# Fitting a minibinder to a flavin reductase-like domain

The surface this binder covers centres on a short helix with an exposed valine and tyrosine, flanked by acidic loops and a partly hydrophobic patch of strands. It belongs to a flavin reductase-like domain-containing protein from Gammaproteobacteria.

Target sequence: MTTEIFKQALGRFATGVCVVNFLDGDVAEGVTISAFSSLSLAPQKVLFCLGNQGKSQQRFQQVDRFSISILTAEQTVLAYQFAGESRDGIESQLMTVDGLPAVRDALAVLVCAKGASYPEGDHDIVIGDVQQIVLGDSQKAPLLYYRSTMSEGPIYET

Starting binder, 72 residues: GLFHFKGPQDIDRVEMLIRQAESVLDYMEEQKEGDGDGNFDLRFGSAHQKNLERILAELERALEELRRRRNQ

Structure prediction before any mutation:
């Protein structure tokens, strides 16, 4: 079974896009994630899958807290920046929430204590124990990822 | 489109977005041979490069329009 067919199948599962931000020493760092899920209501937990073959896992190893920002469509370039190593001009697009970097004007920010991590092949399942939630402007369109394409998602009345 | 700019007050933000997008494209060119994963590994081939090229074109069109409106 080829990697290409697997990615095609996975791409048919539309997702949002988020950025996990954390401090690497005193430096704001982050990694863009589409493999995110709610996990538990009581206690409040989420999970995400972090690639374990690259720099993001190395930077994240000693982290004990992180934020998760759910992105708007207008934050697509920032998503690509945190998917790689480009950090040009990101400072104006971040804010501080409870001592952590997070994406300014995201749809929502979850502040998490790092829970258990479970290696599963080339990714780790990382548990986030939710400590704080900051809701953004619900009238901004979400960033969607579908069939390897970034798009503006719908806005619904709340 | 991905972006909804209101008027010429957005020119600086659009210019910044263009520079950031160009920086990511430069990174992608240097890292073409890397493996991808489900977490937006930019080294995973041409789809992300094509996506970002479309984004850059949208931003460039927006910048031209906003500059034109400023000059009216």
């Amino acid at each position: 079974m080829t990697t290409e067919i697997f990615k095609q199948a996975l791409g048919r599962f539309a997702t949002g896009v988020c950025v996990v931000n954390f401090l690497d020493g005193d430096v704001a760092e982050g990694v863009t994630i589409s493999a995110f899920s709610s996990l538990s209501l009581a206690p409040q937990k989420v999970l995400f899958c972090l690639g374990n073959q690259g720099k993001s896992q190395q930077r994240f190893q000693q982290v004990d807290r992180f934020s998760i920002s759910i992105l708007t469509a207008e934050q697509t370039v920032l998503a690509y920046q945190f998917a790689g190593e480009s950090r040009d001009g990101i400072e104006s697009q971040l804010m501080t929430v409870d001592g952590l970097p997070a994406v300014r004007d995201a749809l929502a920010v979850l502040v998490c204590a790092k829970g258990a991590s479970y290696p599963e092949g080339d990714h780790d399942i990382v548990i986030g124990d939710v400590q704080q939630i900051v809701l953004g402007d619900s009238q901004k369109a979400p960033l969607l990822y579908y069939r390897s394409t970034m798009s503006e998602g719908p806005i619904y009345e709340t | 489109g991905l972006f909804h700019f209101k008027g010429p007050q957005d020119i600086d933000r659009v210019e910044m977005l263009i520079r950031q997008a160009e920086s990511v494209l430069d990174y992608m060119e240097e890292q073409k041979e890397g493996d991808g994963d489900g977490n937006f590994d930019l080294r995973f081939g041409s789809a992300h490069q094509k996506n970002l090229e479309r984004i850059l074109a949208e931003l460039e069109r927006a910048l031209e329009e906003l500059r034109r409106r400023r000059n009216q």

The binder lays two helices over this surface, while its N-terminal tail and the loop between the helices reach for neighbouring patches. All structures and effects here come from a computational model, and no binding has been measured. Each step makes a few swaps in the parent sequence, the best design so far.

## Step 1: F40M+F44L

In the binder's connecting loop, F40 rests against target V17, T32, S34, A83, Y145 and M150, while F44 touches target K7. Predicted affinity is about unchanged, so the parent sequence stays. M40 moves to target H123, but L44 picks up target A83 and binder L42 reaches target T32, perhaps compensating for the lost ring.

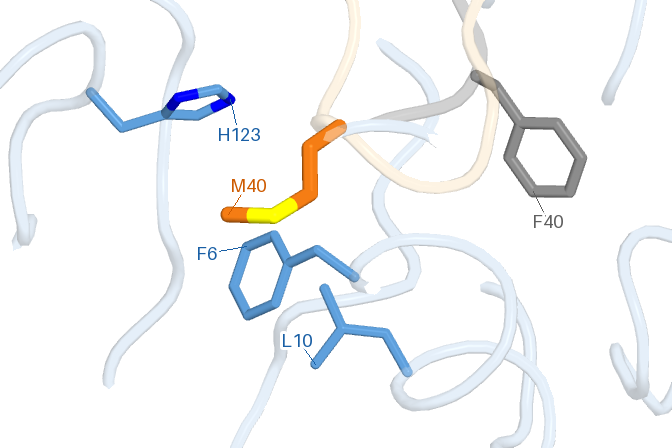
F40M near target F6, L10 and H123, with the old binder overlaid on the new pose, the old side chain gray, the new one orange and target residues blue. The close-ups each come from a single predicted structure, whose polar contacts are dashed; the discussion ignores those that don't recur across predictions.

## Step 2: L17V+Y27K+N51R+I55V

Binder L17 touches target V77, Y27 covers target G84 and E85, N51 hydrogen-bonds to target Y80 and S148, and I55 meets target T76 and Y80. The variant is predicted to bind about as well and is not kept. In a shifted pose, V17 retains its contact, K27 lies on target E85 and S86, R51 bonds to target S148 and T149, and V55 only grazes target V77.

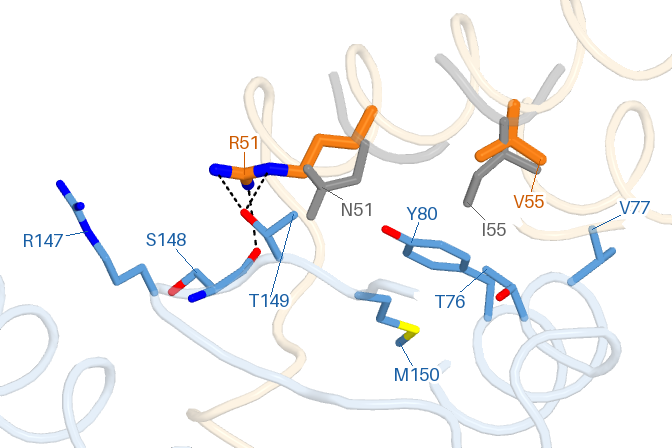
N51R+I55V beside target T76, V77, Y80, S148 and T149.

## Step 3: N39S+F40E

Binder N39 touches target I33 and hydrogen-bonds to target C49 and H123, while F40 fills the hydrophobic patch. Predicted affinity holds about level, and the parent sequence stands. The pose shifts, S39 disengages, and E40 bonds to target S56. The contacts do not explain why so much lost packing is tolerated.

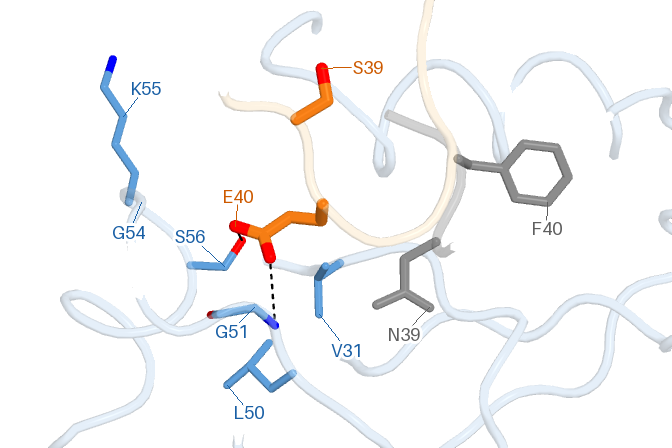
N39S+F40E near target G51, K55 and S56, with the old binder overlaid.

## Step 4: F40D+D41N

Binder F40 again gives up its ring, and D41, which has no lasting contact, becomes an amide. Predicted affinity rises, and both swaps enter the parent sequence. In the shifted pose D40 has no steady partner, but N41 packs against target I33 and bonds to the target backbone at S34 and G51. These contacts may explain the gain, though neither swap is tested alone.

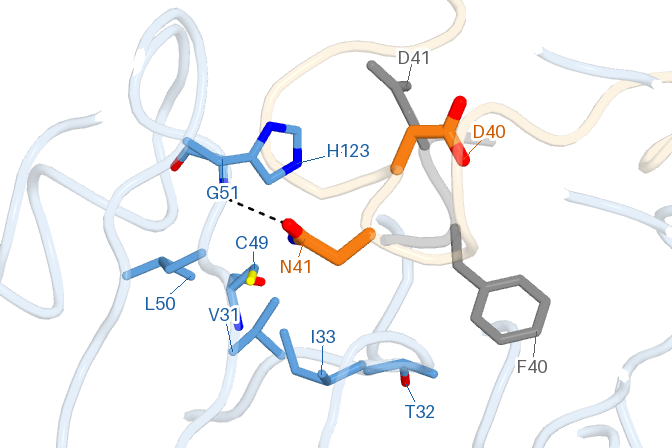
F40D+D41N near target I33, G51 and H123.

## Step 5: L2K+F44V

In the binder's tail, L2 sits among target A73, T76 and S151, while in the loop F44 now touches target K7, L10 and H123. Predicted affinity falls sharply, and the pair is dropped. K2 touches only target E152, binder H4 loses its hold on that glutamate, and V44 comes free. Lysine probably suits the leucine's niche poorly, although the loop may share the blame.

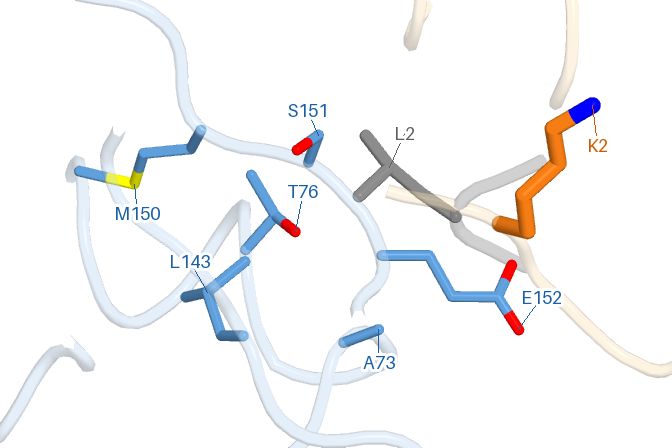
L2K among target A73, T76, S151 and E152.

## Step 6: R13E+M16K

On the binder's first helix, R13 forms a salt bridge with target E74, and M16 skims target G89, S92 and Q93. There is little change in predicted affinity, and neither swap is kept. The bridge disappears while K16 bonds to target G89 and S92, so the bridge may be either minor or compensated.

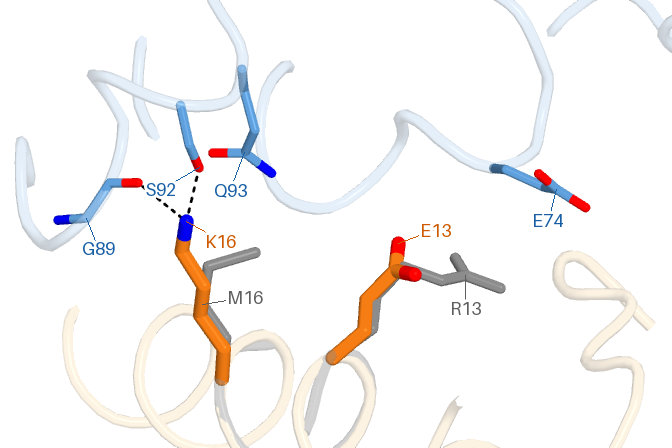
R13E+M16K with target E74, G89, S92 and Q93.

## Step 7: L42I+R43N

Binder L42 lies against target T32, Y145 and M150, and R43 hydrogen-bonds to target L10, F13 and S34. This design is predicted to bind much like the parent sequence, which stays. The pose shifts, with I42 against target T32, A83 and Y145 and N43 nearly free. The arginine's bonds appear dispensable.

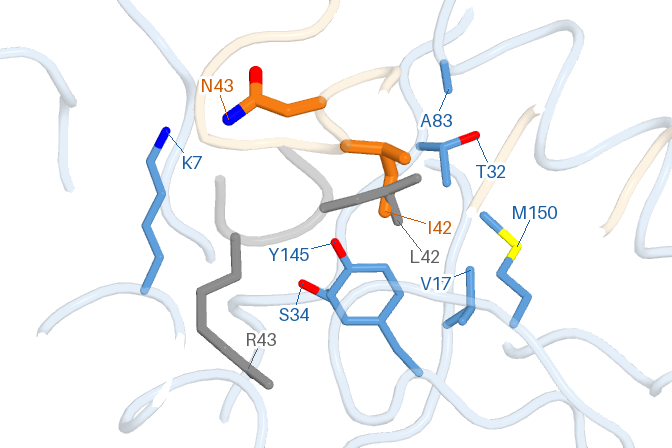
L42I+R43N near target K7, T32, A83 and Y145.

## Step 8: R43P+F44L+H48E+N51D

Binder R43 and F44 both reach toward target L10. On the second helix, H48 contacts target Y80 and Y145, and N51 bonds to the backbone of target S148. Predicted affinity increases, and all four swaps carry forward.

P43 makes little contact, but L44 now packs against target Y80 and A83. E48 hydrogen-bonds to target Y145 and S148, and D51 to target Y80 and the M150 backbone. Carboxylates are good acceptors for hydroxyl groups, which plausibly helps, but the credit belongs to the set.

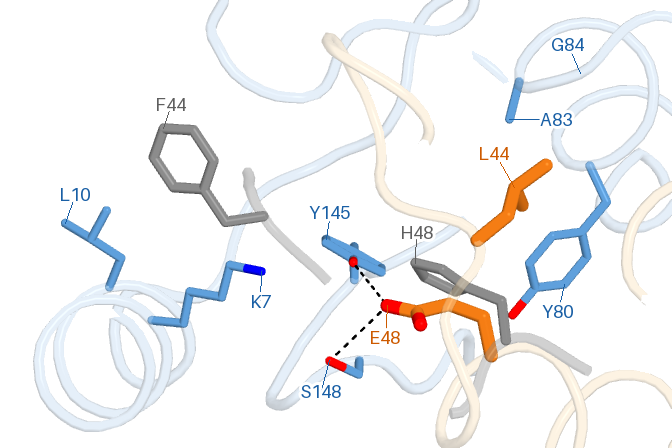
F44L+H48E beside target Y80, A83, Y145 and S148.

## Step 9: L2K+A21I+D40S+N41Y

Binder L2 occupies its niche, A21 faces target V77, and D40's backbone bonds to target H123. N41 touches target V31 and I33 and bonds to target G51 and S56. The result is predicted to bind far worse and is discarded. K2 and S40 make only glancing contact, I21 stays on target V77, and Y41 moves to target A35, C49 and H123. L2K is now common to two large losses, which is suggestive without isolating it.

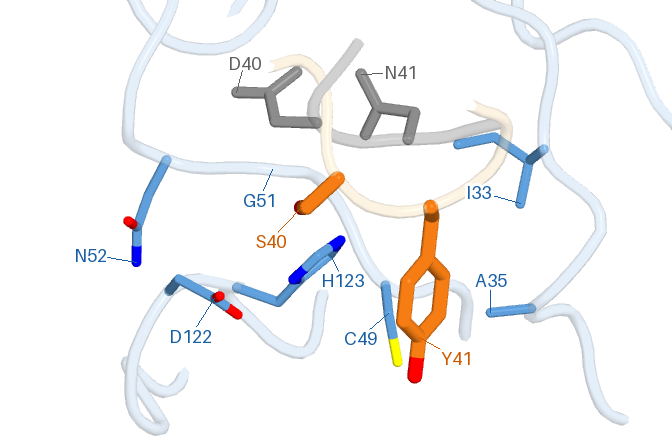
D40S+N41Y near target I33, A35, C49 and H123.

## Step 10: F3Y+I55V

Binder F3 leans on target E74, while I55 brushes target T76, V77 and Y80. The pair is predicted to bind better and joins the parent sequence. Y3 packs against target E74, T76 and V77 and hydrogen-bonds to their backbone, and V55 settles on target T76. The added hydroxyl probably pins the tail to the start of the target helix.

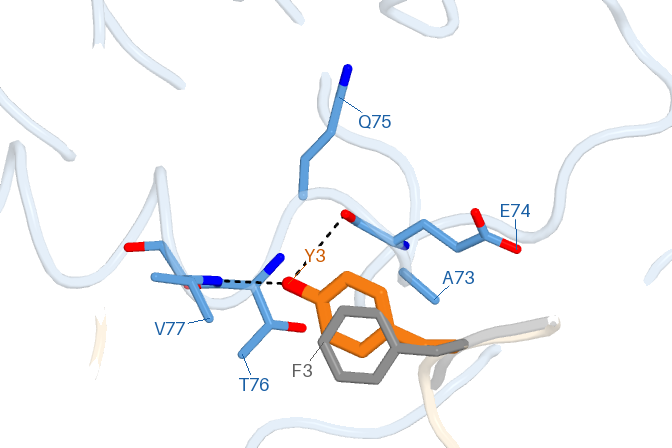
F3Y beside target E74, T76 and V77.

## Step 11: R13M+D37G

Binder R13 pairs with target E74, and D37 touches target K55. Predicted affinity hardly moves, leaving the parent sequence in place. Both contacts vanish without replacement, suggesting that neither contributes much.

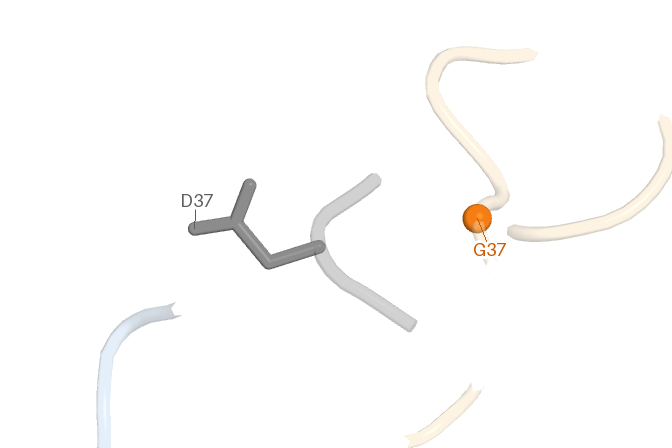
D37G with the old binder overlaid and no target residue close enough to draw.

## Step 12: M16L+E48V

Binder M16 is at the fringe near target S92, whereas E48 bonds to target Y145 and S148. Predicted affinity decreases, and the swaps are dropped. L16 remains marginal, and V48 keeps only the packing against target Y80. Valine's inability to accept those hydrogen bonds is the likely cost.

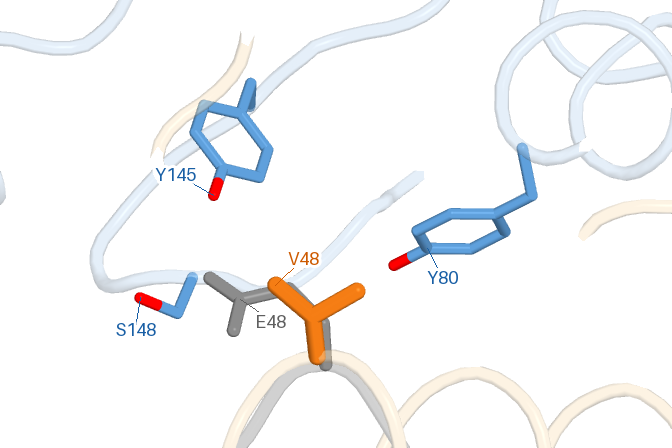
E48V with target Y80, Y145 and S148.

## Step 13: L44Q+R54M

Binder L44 covers target Y80 and A83, and R54 bonds to the backbone of target M150. This variant is predicted to bind worse and is set aside. Q44 relocates to target L10, Y145 and S148, and M54 loses touch. The lost packing, the lost hydrogen bond or both could be responsible.

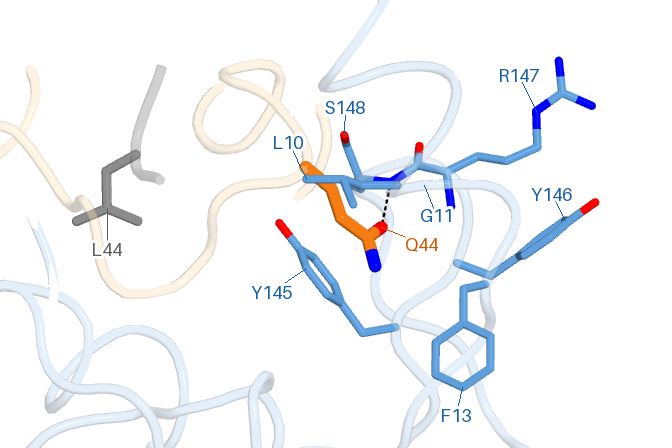
L44Q near target L10, Y145 and S148, with the old binder overlaid.

## Step 14: E48D+V55I

Binder E48 spans target Y145 and S148, and V55 rests on target T76. With these swaps predicted affinity falls, so neither is kept. D48 still bonds to target Y145 but misses S148, and I55 makes only faint contact. Aspartate may be too short to reach both, and isoleucine may fit less snugly here.

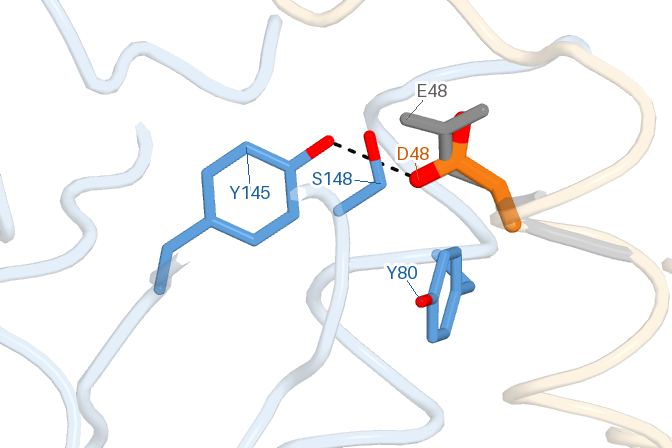
E48D with target Y80, Y145 and S148.

## Step 15: Y3H+V55T

Binder Y3 holds the backbone of target E74, T76 and V77, with V55 also against T76. Predicted affinity decreases, and the parent sequence stands. H3 turns to target E152, binder L2 loses its packing, and T55 barely reaches the target. Histidine seems unable to hold the tail in place, though the more polar threonine may also matter.

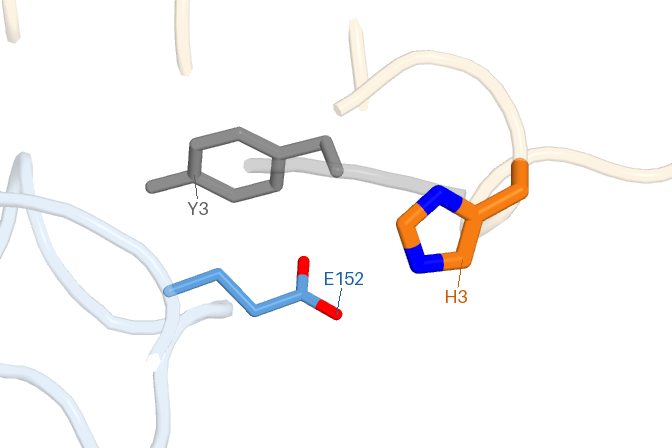
Y3H near target E152, with the old binder overlaid.

## Step 16: R13I+A47F

Binder R13 bridges to target E74, and A47 just grazes target S148. The design is predicted to bind worse and is not retained. I13 disengages, while F47 enters the patch around target T32, Y80, A83, Y145 and M150, where binder L42 loses T32 and M150. Since losing the bridge is tolerated in steps 6 and 11, competition with the loop is the likelier cause.

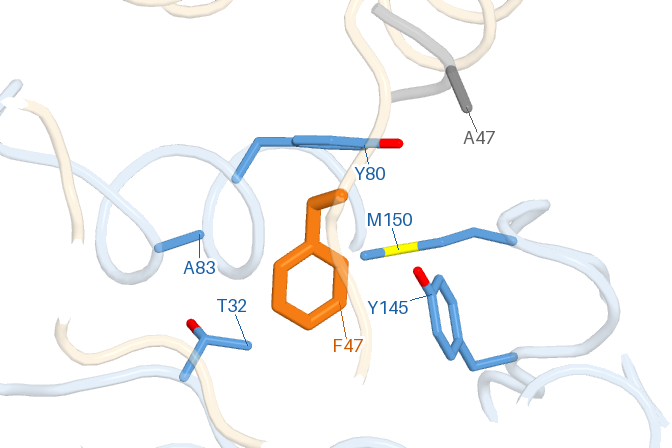
A47F among target T32, Y80, A83, Y145 and M150, with the old binder overlaid.

## Step 17: L17A+A21V+A47D+R54V

Binder L17 and A21 both pack against target V77, A47 lies near target S148, and R54 bonds to target M150. Predicted affinity falls steeply, and the swaps are discarded. The binder cannot be placed reliably, so there are no contacts to interpret. Disturbed packing around target V77 is only one possibility.

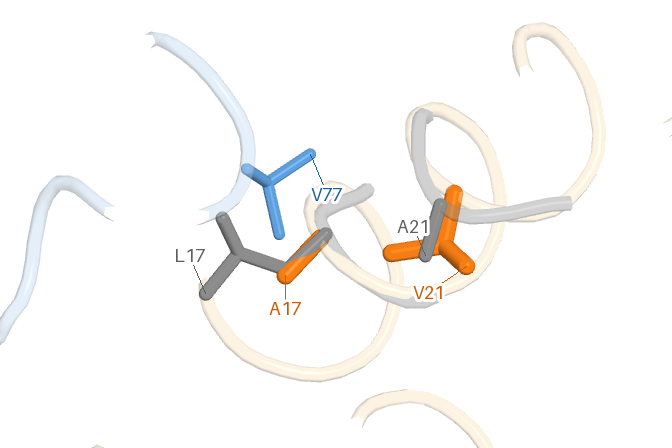
L17A+A21V beside target V77.

## Step 18: Y3F+D51F

Binder Y3 bonds to the target backbone around T76, and D51 to target Y80 and M150. Predicted affinity decreases, and the parent sequence is kept. F3 retains only packing on target E74. F51 lies against target Y80, T149 and M150 without bonding, and binder E48 loses its bond to target Y145. Ring packing apparently fails to repay the combined loss of hydrogen bonds.

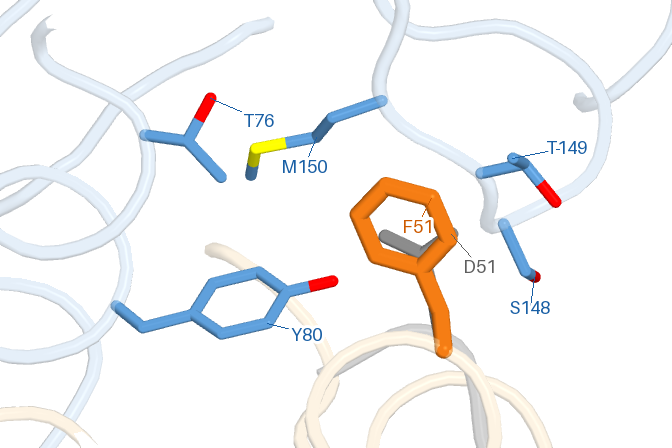
D51F near target Y80, T149 and M150.

## The final design

The best design comes from step 10 and carries F3Y+F40D+D41N+R43P+F44L+H48E+N51D+I55V. It is predicted to bind far better than the start, with a confidently modelled interface.

Final sequence: GLYHFKGPQDIDRVEMLIRQAESVLDYMEEQKEGDGDGNDNLPLGSAEQKDLERVLAELERALEELRRRRNQ

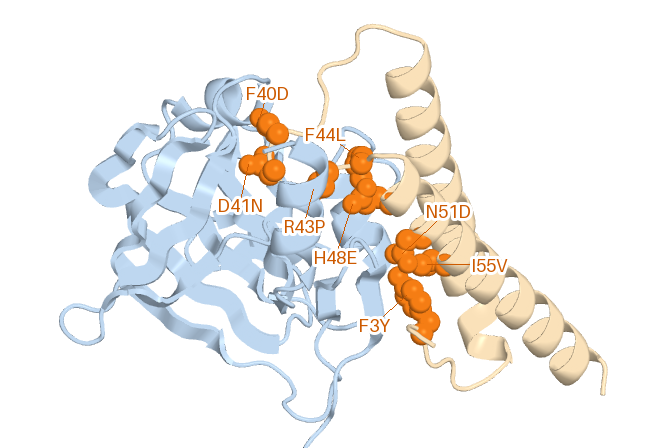
The final complex, with the target pale blue, the binder pale orange and side chains that differ from the start as orange spheres.

## What this target wants

The predictions favor hydrophobic cover for the target helix, with binder L17 and A21 on target V77, and binder V24, M28, L44 and L52 around target Y80. In the binder's loop, they favor an aliphatic residue at 42 for the patch at target T32, Y145 and M150, and asparagine at 41 to bond to target G51 and S56.

Around that core, the preferred binder has glutamate at 48 and aspartate at 51 for the target's hydroxyl groups, arginine at 54 for its backbone, and a compact valine at 55. The tail does best with leucine at 2 and tyrosine at 3, while the contacts at binder positions 13 and 37 appear optional.

Because the swaps come in groups, individual liabilities remain inferences. The predictions argue against lysine at binder position 2, losing the hydroxyl at 3, shortening 48, and a bulky ring at 47 that competes for surface the loop already covers.